# Designing a minibinder for a Klebsiella plasmid transfer protein

The target is a plasmid transfer protein from Klebsiella.

Target sequence: MNTIITAHQEIVIENSVRYIELLQTEAAKILDEYWDAWKTRNQMISKTTYANGGRFLPGRFAPVFKKVGSSQKLTIVWKDFSPRFKNKIEHHGVVVKPKLGGYSVSCFKNALDWELEMIQETENKIKPIRELLAECHQRKLADIKRLEKLKRLI

Starting binder: MTAEEYQARYDRADKKIVELVKKKPKEAEAWLKKNFPEWYELVKDRKLTKDELLEVMRAAVLFDDKEFD

The two are predicted to dock like this:
């Protein structure tokens, strides 16, 4: 009886792990598609601008995975890669903070129209994945704690 | 390249190139010429400030997929 109950909980946890991996894989495909298109567009615009003797600030925003807290939980955030040379020597990309209800156009200050279009298209795809990842991580943690309690009663 | 690989290459390079531009700007120019010659050729005849040189180096790292030291 007790080994059947703990085996069931282990299966539930394993299924949660598999689902999180599937969600992360799907998100990674979406991020890869954005980065490839974003890199290609900026490469072309930047080289054209420099060839004409201009100074050009390329596209600024791209999405990344981010580890949350001390857990192995990953979420998806946007980073701003714009230069901050005068005020900081190092520039690692600054995490864009969402507004209430998530990422909207106003979160992406100074983004060009072509970049905003890409951002909105990508965010529409990753927002439901981000929400599912958060929910699944919470459920997995609760199931792990339940399994630990069950093992102590047995 | 994956998005994670692009981010990792930017993170790896950015600290180094910032330090080079600030402390050793001639070595920073040589680094750009060695690793991203196409980008170097676009700007070699310009008189770039340190900020402008770093901007070109960041653009090359972020938007090109060539390997670099």
């Amino acid at each position: 009886m007790n080994t059947i109950i703990t085996a069931h909980q282990e299966i539930v946890i394993e299924n949660s792990v598999r689902y999180i991996e599937l969600l992360q894989t799907e998100a990674a495909k979406i991020l890869d598609e954005y980065w490839d298109a974003w890199k290609t567009r900026n490469q072309m615009i930047s080289k054209t601008t420099y060839a004409n003797g201009g100074r050009f600030l390329p596209g600024r925003f791209a999405p990344v995975f981010k580890k949350v807290g001390s857990s192995q939980k990953l979420t998806i955030v946007w980073k701003d890669f714009s230069p901050r040379f005068k005020n900081k020597i190092e520039h690692h990309g600054v995490v864009v903070k969402p507004k209430l209800g998530g990422y909207s156009v106003s979160c992406f200050k100074n983004a060009l129209d072509w970049e905003l279009e890409m951002i909105q298209e990508t965010e529409n795809k990753i927002k439901p994945i981000r929400e599912l990842l958060a929910e699944c991580h919470q459920r997995k943690l609760a199931d792990i704690k339940r399994l630990e309690k069950l093992k102590r009663l047995i | 390249m994956t998005a994670e690989e692009y981010q990792a290459r930017y993170d790896r390079a950015d600290k180094k190139i910032v330090e080079l531009v600030k402390k050793k700007p001639k070595e920073a120019e040589a680094w750009l010429k060695k690793n991203f010659p196409e980008w170097y050729e676009l700007v070699k005849d310009r008189k770039l400030t340190k900020d402008e040189l770093l901007e070109v180096m960041r653009a090359a790292v972020l938007f090109d997929d060539k390997e670099f030291d």

All structures and outcomes here are computed predictions, not measurements.

## 1. A3Y, Y10Q, E52W, F63Q

Are the binder replacements A3Y, Y10Q, E52W and F63Q beneficial, detrimental or neutral for predicted binding?

Result: Strongly detrimental, so the starting design remains the current lead. The variant cannot be placed reliably on the target. Originally, binder A3 fits against target L31 and W35, and binder F63 lies among target W38, K39, N42, Q43 and P58. Crowding the first site or removing the ring from the second could hurt, but neither replacement is tested alone.

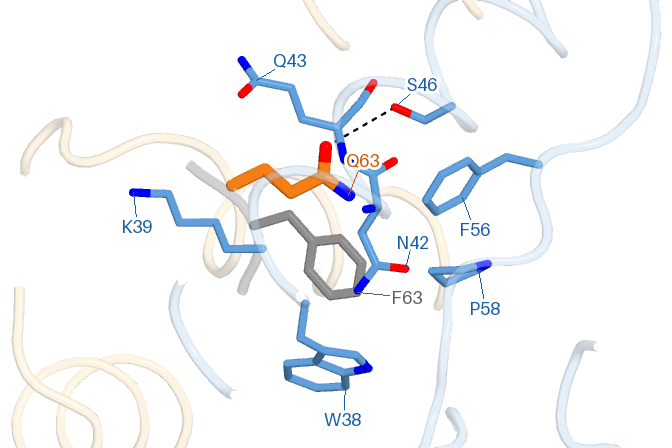
Binder F63Q, with the old side chain gray, the new one orange, and target residues including W38, N42 and P58 blue. Here and below, any dashes link polar atoms that lie close in one sampled model; the discussion ignores those that don't recur across predictions.

## 2. A3G, R58P

Could A3G with R58P boost predicted binding?

Result: No, binding likely weakens, and the current lead stays. The binder sits differently: its residue 3 leaves target L31, D32 and W35, while its residue 58 moves from target H91 to H92. Both positions are helical, so flexible glycine and helix-breaking proline may unsettle the fold.

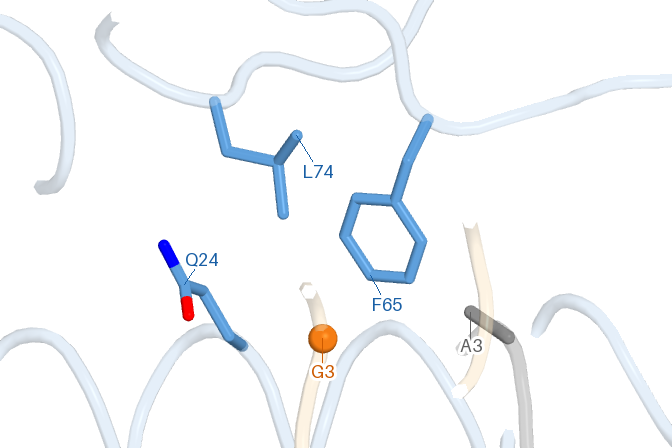
Binder A3G near target Q24, F65 and L74, with the old binder laid onto the new pose.

## 3. Q7F, D11E

After Q7F and D11E, does predicted binding go down?

Result: No, it goes up, and this variant becomes the current lead. In the binder's first helix, Q7 meets only target F81, whereas F7 also reaches target W35, V64 and K79. Binder E11 rests against target H92, which the shorter aspartate only grazes. Better cover of a hydrophobic patch and longer reach may both contribute.

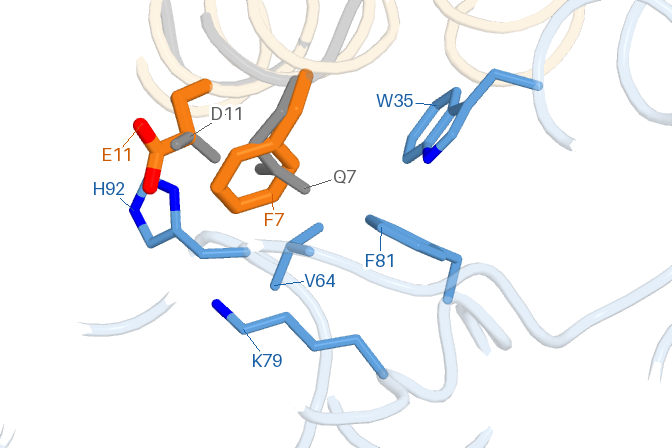
Binder Q7F and D11E with target W35, V64, K79, F81 and H92.

## 4. F7W, R58E

Which label fits the predicted effect of F7W with R58E: beneficial, detrimental or neutral?

Result: Neutral, so neither is kept. Binder W7 retains target V64, K79 and F81 but loses W35, and binder residue 58 gives up target P83. The larger ring finds no new partner.

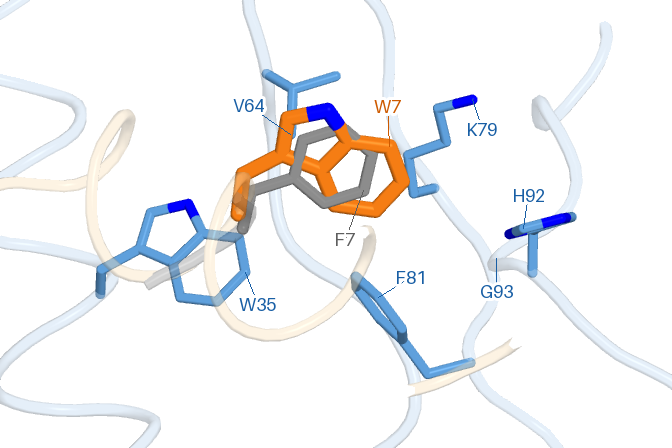
Binder F7W with target W35, V64, K79 and F81.

## 5. Y10H, V43M, D64L, D65K

Could Y10H, V43M, D64L and D65K strengthen modelled binding?

Result: No, it falls sharply, and the current lead stands. The binder shifts, and its residues 63 and 64 gain backbone hydrogen bonds to target N42 and Q43. However, binder residue 10 loses target F81 and H92, residue 43 loses target Y50, and A3 loses target L31 and D32. The gains apparently cannot offset such widespread losses.

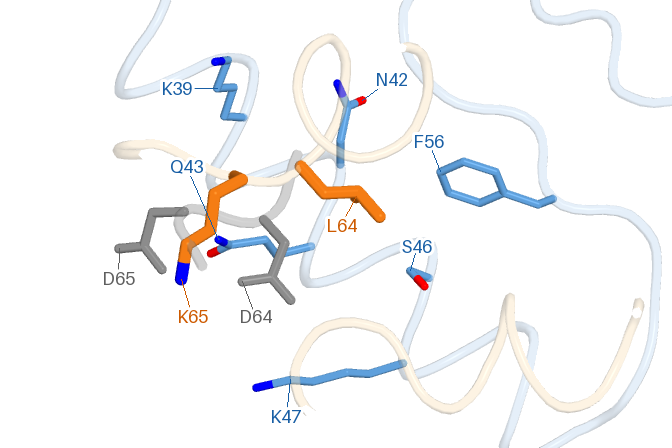
Binder D64L and D65K with target K39, N42 and Q43.

## 6. Y10R, E55D, D64Q, D65F

Does predicted binding drop after Y10R, E55D, D64Q and D65F?

Result: Yes, steeply, and the variant is discarded. In the current lead, binder Y10 lies against target F81 and H92, and binder E55 forms salt bridges with target R55 and R84. Losing the ring at 10 is a plausible cause, but the new arrangement is too uncertain to tell.

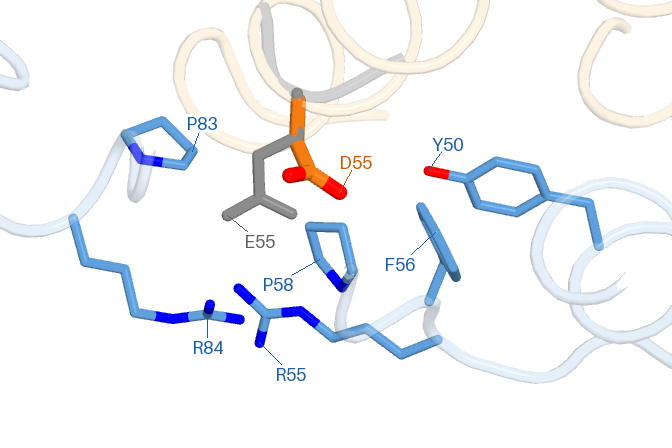
Binder E55D near target R55, P83 and R84, with the variant laid onto the earlier design's pose.

## 7. A3M, E11F, V56E, F63L

Beneficial, detrimental or neutral: what is predicted for A3M, E11F, V56E and F63L?

Result: Strongly detrimental, so none is kept. No dependable model of the complex emerges. As in the first variant, binder A3 grows and F63 loses its ring. V56E also puts a charge where the binder meets target Y50. Any of these could be responsible.

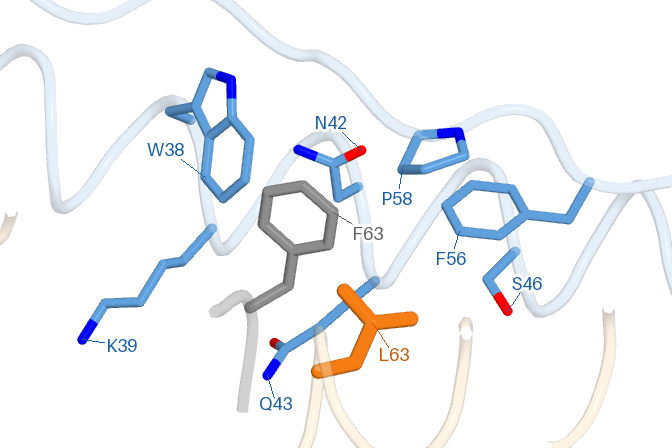
Binder F63L with target W38, N42, F56 and P58.

## 8. D51N, E55M

Could D51N with E55M raise predicted affinity?

Result: No, it stays about level, and the current lead is unchanged. Binder N51 gains contact with target F85. Binder M55 keeps target P83 but forfeits the salt bridges to R55 and R84, so gain and loss may cancel.

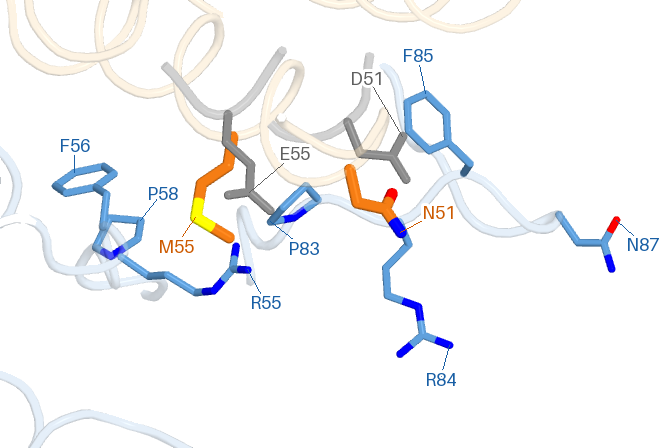
Binder D51N and E55M with target R55, P83, R84 and F85.

## 9. K15T, E55K

With K15T and E55K, does computed binding weaken?

Result: No, it holds roughly steady, and neither is adopted. Binder T15 only brushes target H92. Reversing the charge at binder 55 removes its salt bridges to target R55 and R84, suggesting that they contribute little, as is common for charges exposed to water.

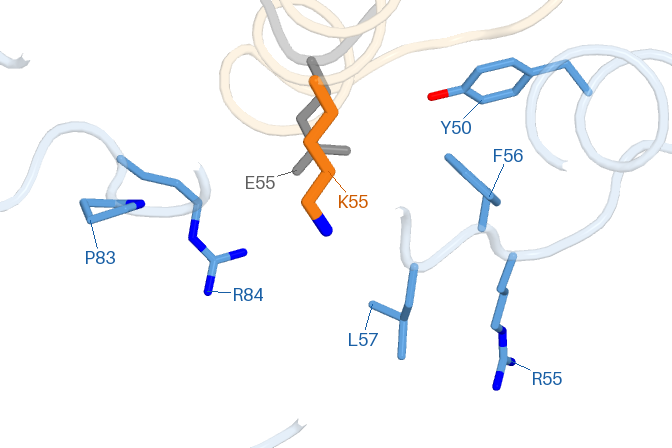
Binder E55K with target R55, F56 and R84.

## 10. Y6T

Is Y6T predicted to be beneficial, detrimental or neutral?

Result: Beneficial, giving a new current lead. Binder T6 still touches target W35 and K39, but its hydrogen bond goes to K39, where tyrosine's went to target D36. This lone replacement earns the credit, perhaps because a compact hydroxyl side chain fits better here.

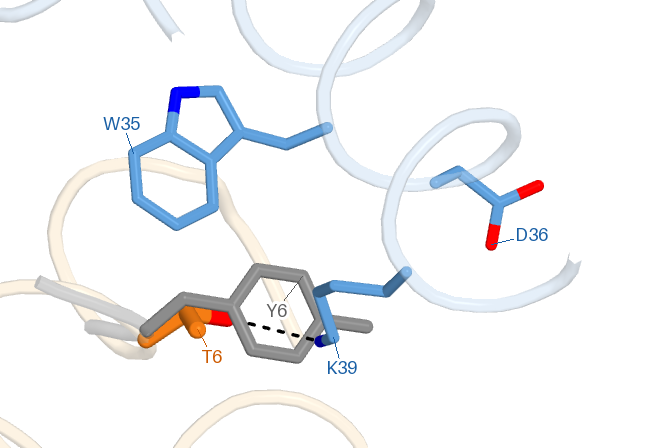
Binder Y6T with target W35, D36 and K39.

## 11. T6Y, Y10F, D14G, R46M

Could T6Y, Y10F, D14G and R46M improve predicted binding?

Result: No, it weakens greatly, and the current lead stays. Binder residue 6 loses its hydrogen bond to target K39, and binder F10 slips off target F81 and H92. Binder M46 trades a hydrogen bond to the target's G54 backbone for contact with Y50 and R55. Glycine at 14 may also loosen the binder's first helix.

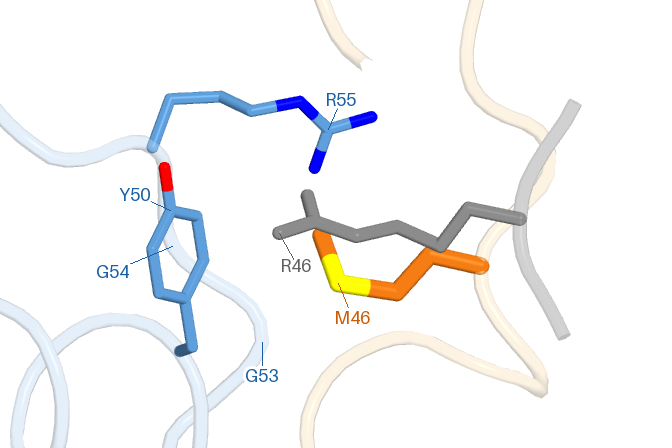
Binder R46M with target Y50, G53, G54 and R55.

## 12. T6Y, F7N, Y10F, R46M

After T6Y, F7N, Y10F and R46M, does predicted binding fall?

Result: No, it is about the same, and nothing is carried forward. Binder F10 keeps target F81, while target K79 gains a hydrogen bond from binder N7 and a salt bridge with binder E11. T6Y, Y10F and R46M recur from the previous variant, so the difference suggests that D14G harms, F7N compensates, or both.

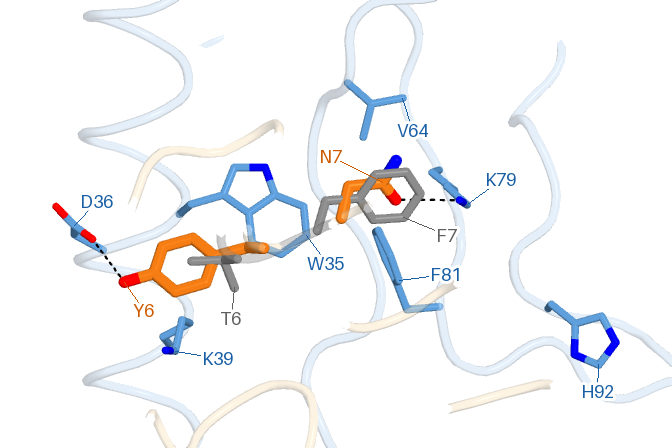
Binder F7N and T6Y with target W35, K39, V64 and K79.

## 13. M1E, L42Y

How would you label the predicted effect of M1E with L42Y: beneficial, detrimental or neutral?

Result: Detrimental, so both are dropped. Binder Y42 meets target K47, Y50 and A51, just as leucine does. Binder E1 gains a salt bridge to target K39, but binder R9 now lies near that same positive charge, and binder W39 loses target Q43. Repulsion or the bulkier ring may outweigh the gain.

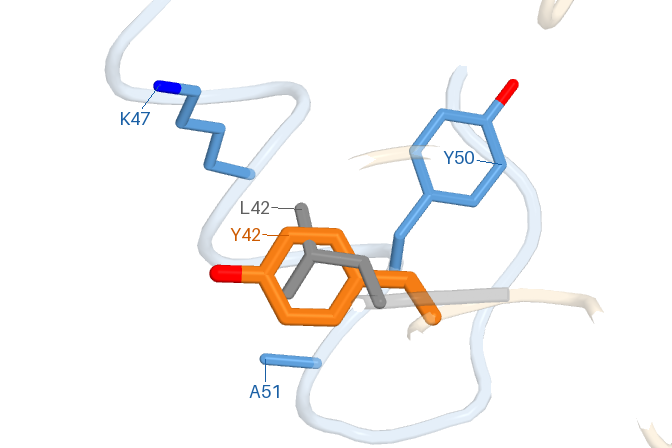
Binder L42Y with target K47, Y50 and A51.

## 14. R9K, D14A, D45N, E55L

Could R9K, D14A, D45N and E55L boost modelled binding?

Result: Yes, binding likely improves, making this the current lead. Binder L55 exchanges a salt bridge with target R55 for nonpolar contact with P58. Binder A14 settles against target H92, and alanine, unlike glycine, favors a helix. Binder residues 9 and 45 make no lasting target contact before or after, so 14 and 55 seem the likelier contributors.

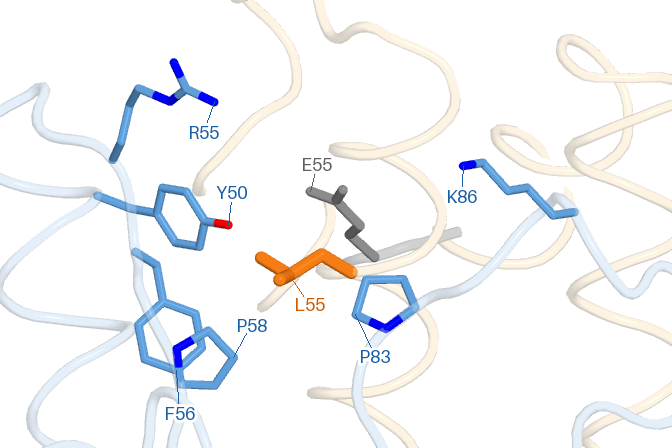
Binder E55L with target R55, F56 and P58.

## 15. F7D, Y10F, V18A, D51E

Does predicted binding decline after F7D, Y10F, V18A and D51E?

Result: No, it rises, and this variant becomes the current lead. Binder D7 gives up target W35 and F81, but both it and binder E11 form salt bridges with target K79. E11 also hydrogen-bonds to the target's G93 backbone. Binder F10 keeps target F81 and H92, while A18 and E51 keep their partners. The polar network plausibly repays the loss of the ring at 7.

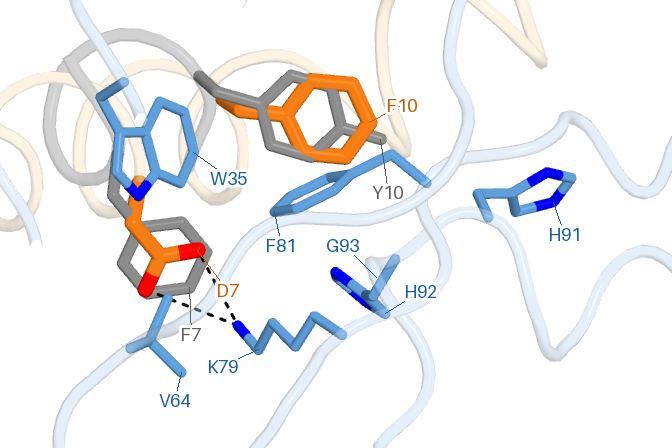
Binder F7D and Y10F with target V64, K79, F81 and H92.

## 16. F10I, L62S

Is the prediction for F10I with L62S beneficial, detrimental or neutral?

Result: Strongly detrimental, and the current lead stands. Binder I10 loses target F81 and H92, and small, polar S62 loses target W35, W38 and F81. Binder E11's hydrogen bonds to target H92 and G93 also vanish. Together, the replacements appear to dismantle the hydrophobic cluster around target F81.

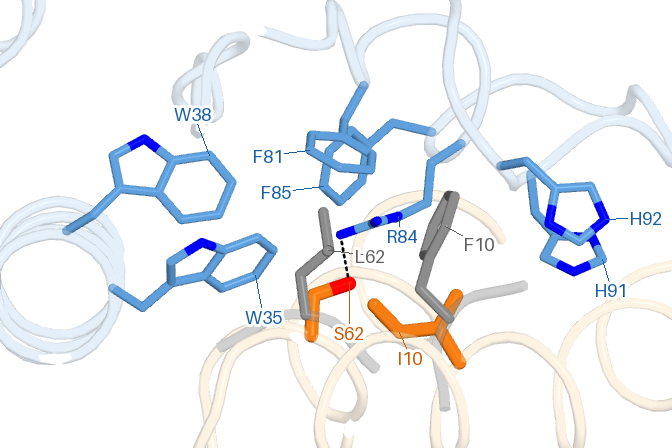
Binder F10I and L62S with target W35, W38, F81 and H92.

## What this target wants from a binder

The best design is variant 15, predicted to bind far better than the start. Relative to that start, it carries Y6T, Q7D, R9K, Y10F, D11E, D14A, V18A, D45N, D51E and E55L.

Final binder: MTAEETDAKFERAAKKIAELVKKKPKEAEAWLKKNFPEWYELVKNRKLTKEELLLVMRAAVLFDDKEFD

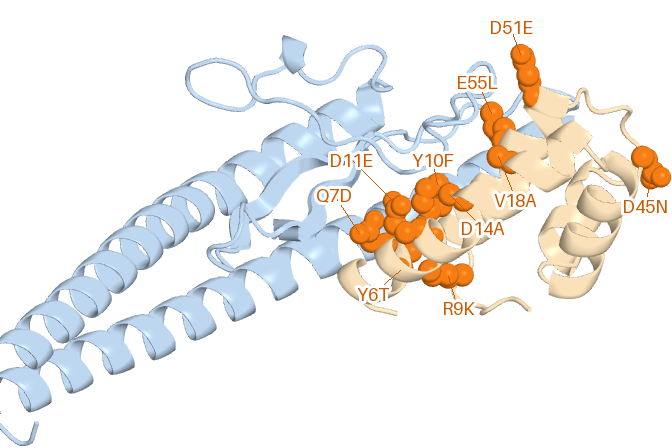
The final complex, with the target pale blue, the binder pale orange and side chains that differ from the start as orange spheres.

The predictions favor a hydrophobic center: phenylalanine or tyrosine at binder 10 against target F81 and H92, leucine at 62 against target W35, W38 and F81, and phenylalanine at 63 against target W38 and P58. Along the binder's first helix, they favor alanine at 3 and 14, threonine at 6, and acidic residues at 7 and 11 facing target K79, although phenylalanine also serves at 7. Binder L42, V43 and R46 cover target Y50. Binder position 55 tolerates varied side chains, with leucine in the best design.

The predictions disfavor glycine or proline within the binder's helices, bulk at 3, loss of the large rings at 10 and 63, and a small polar residue at 62. Only Y6T is tested alone, so the other preferences are inferences from combined replacements and modelled contacts.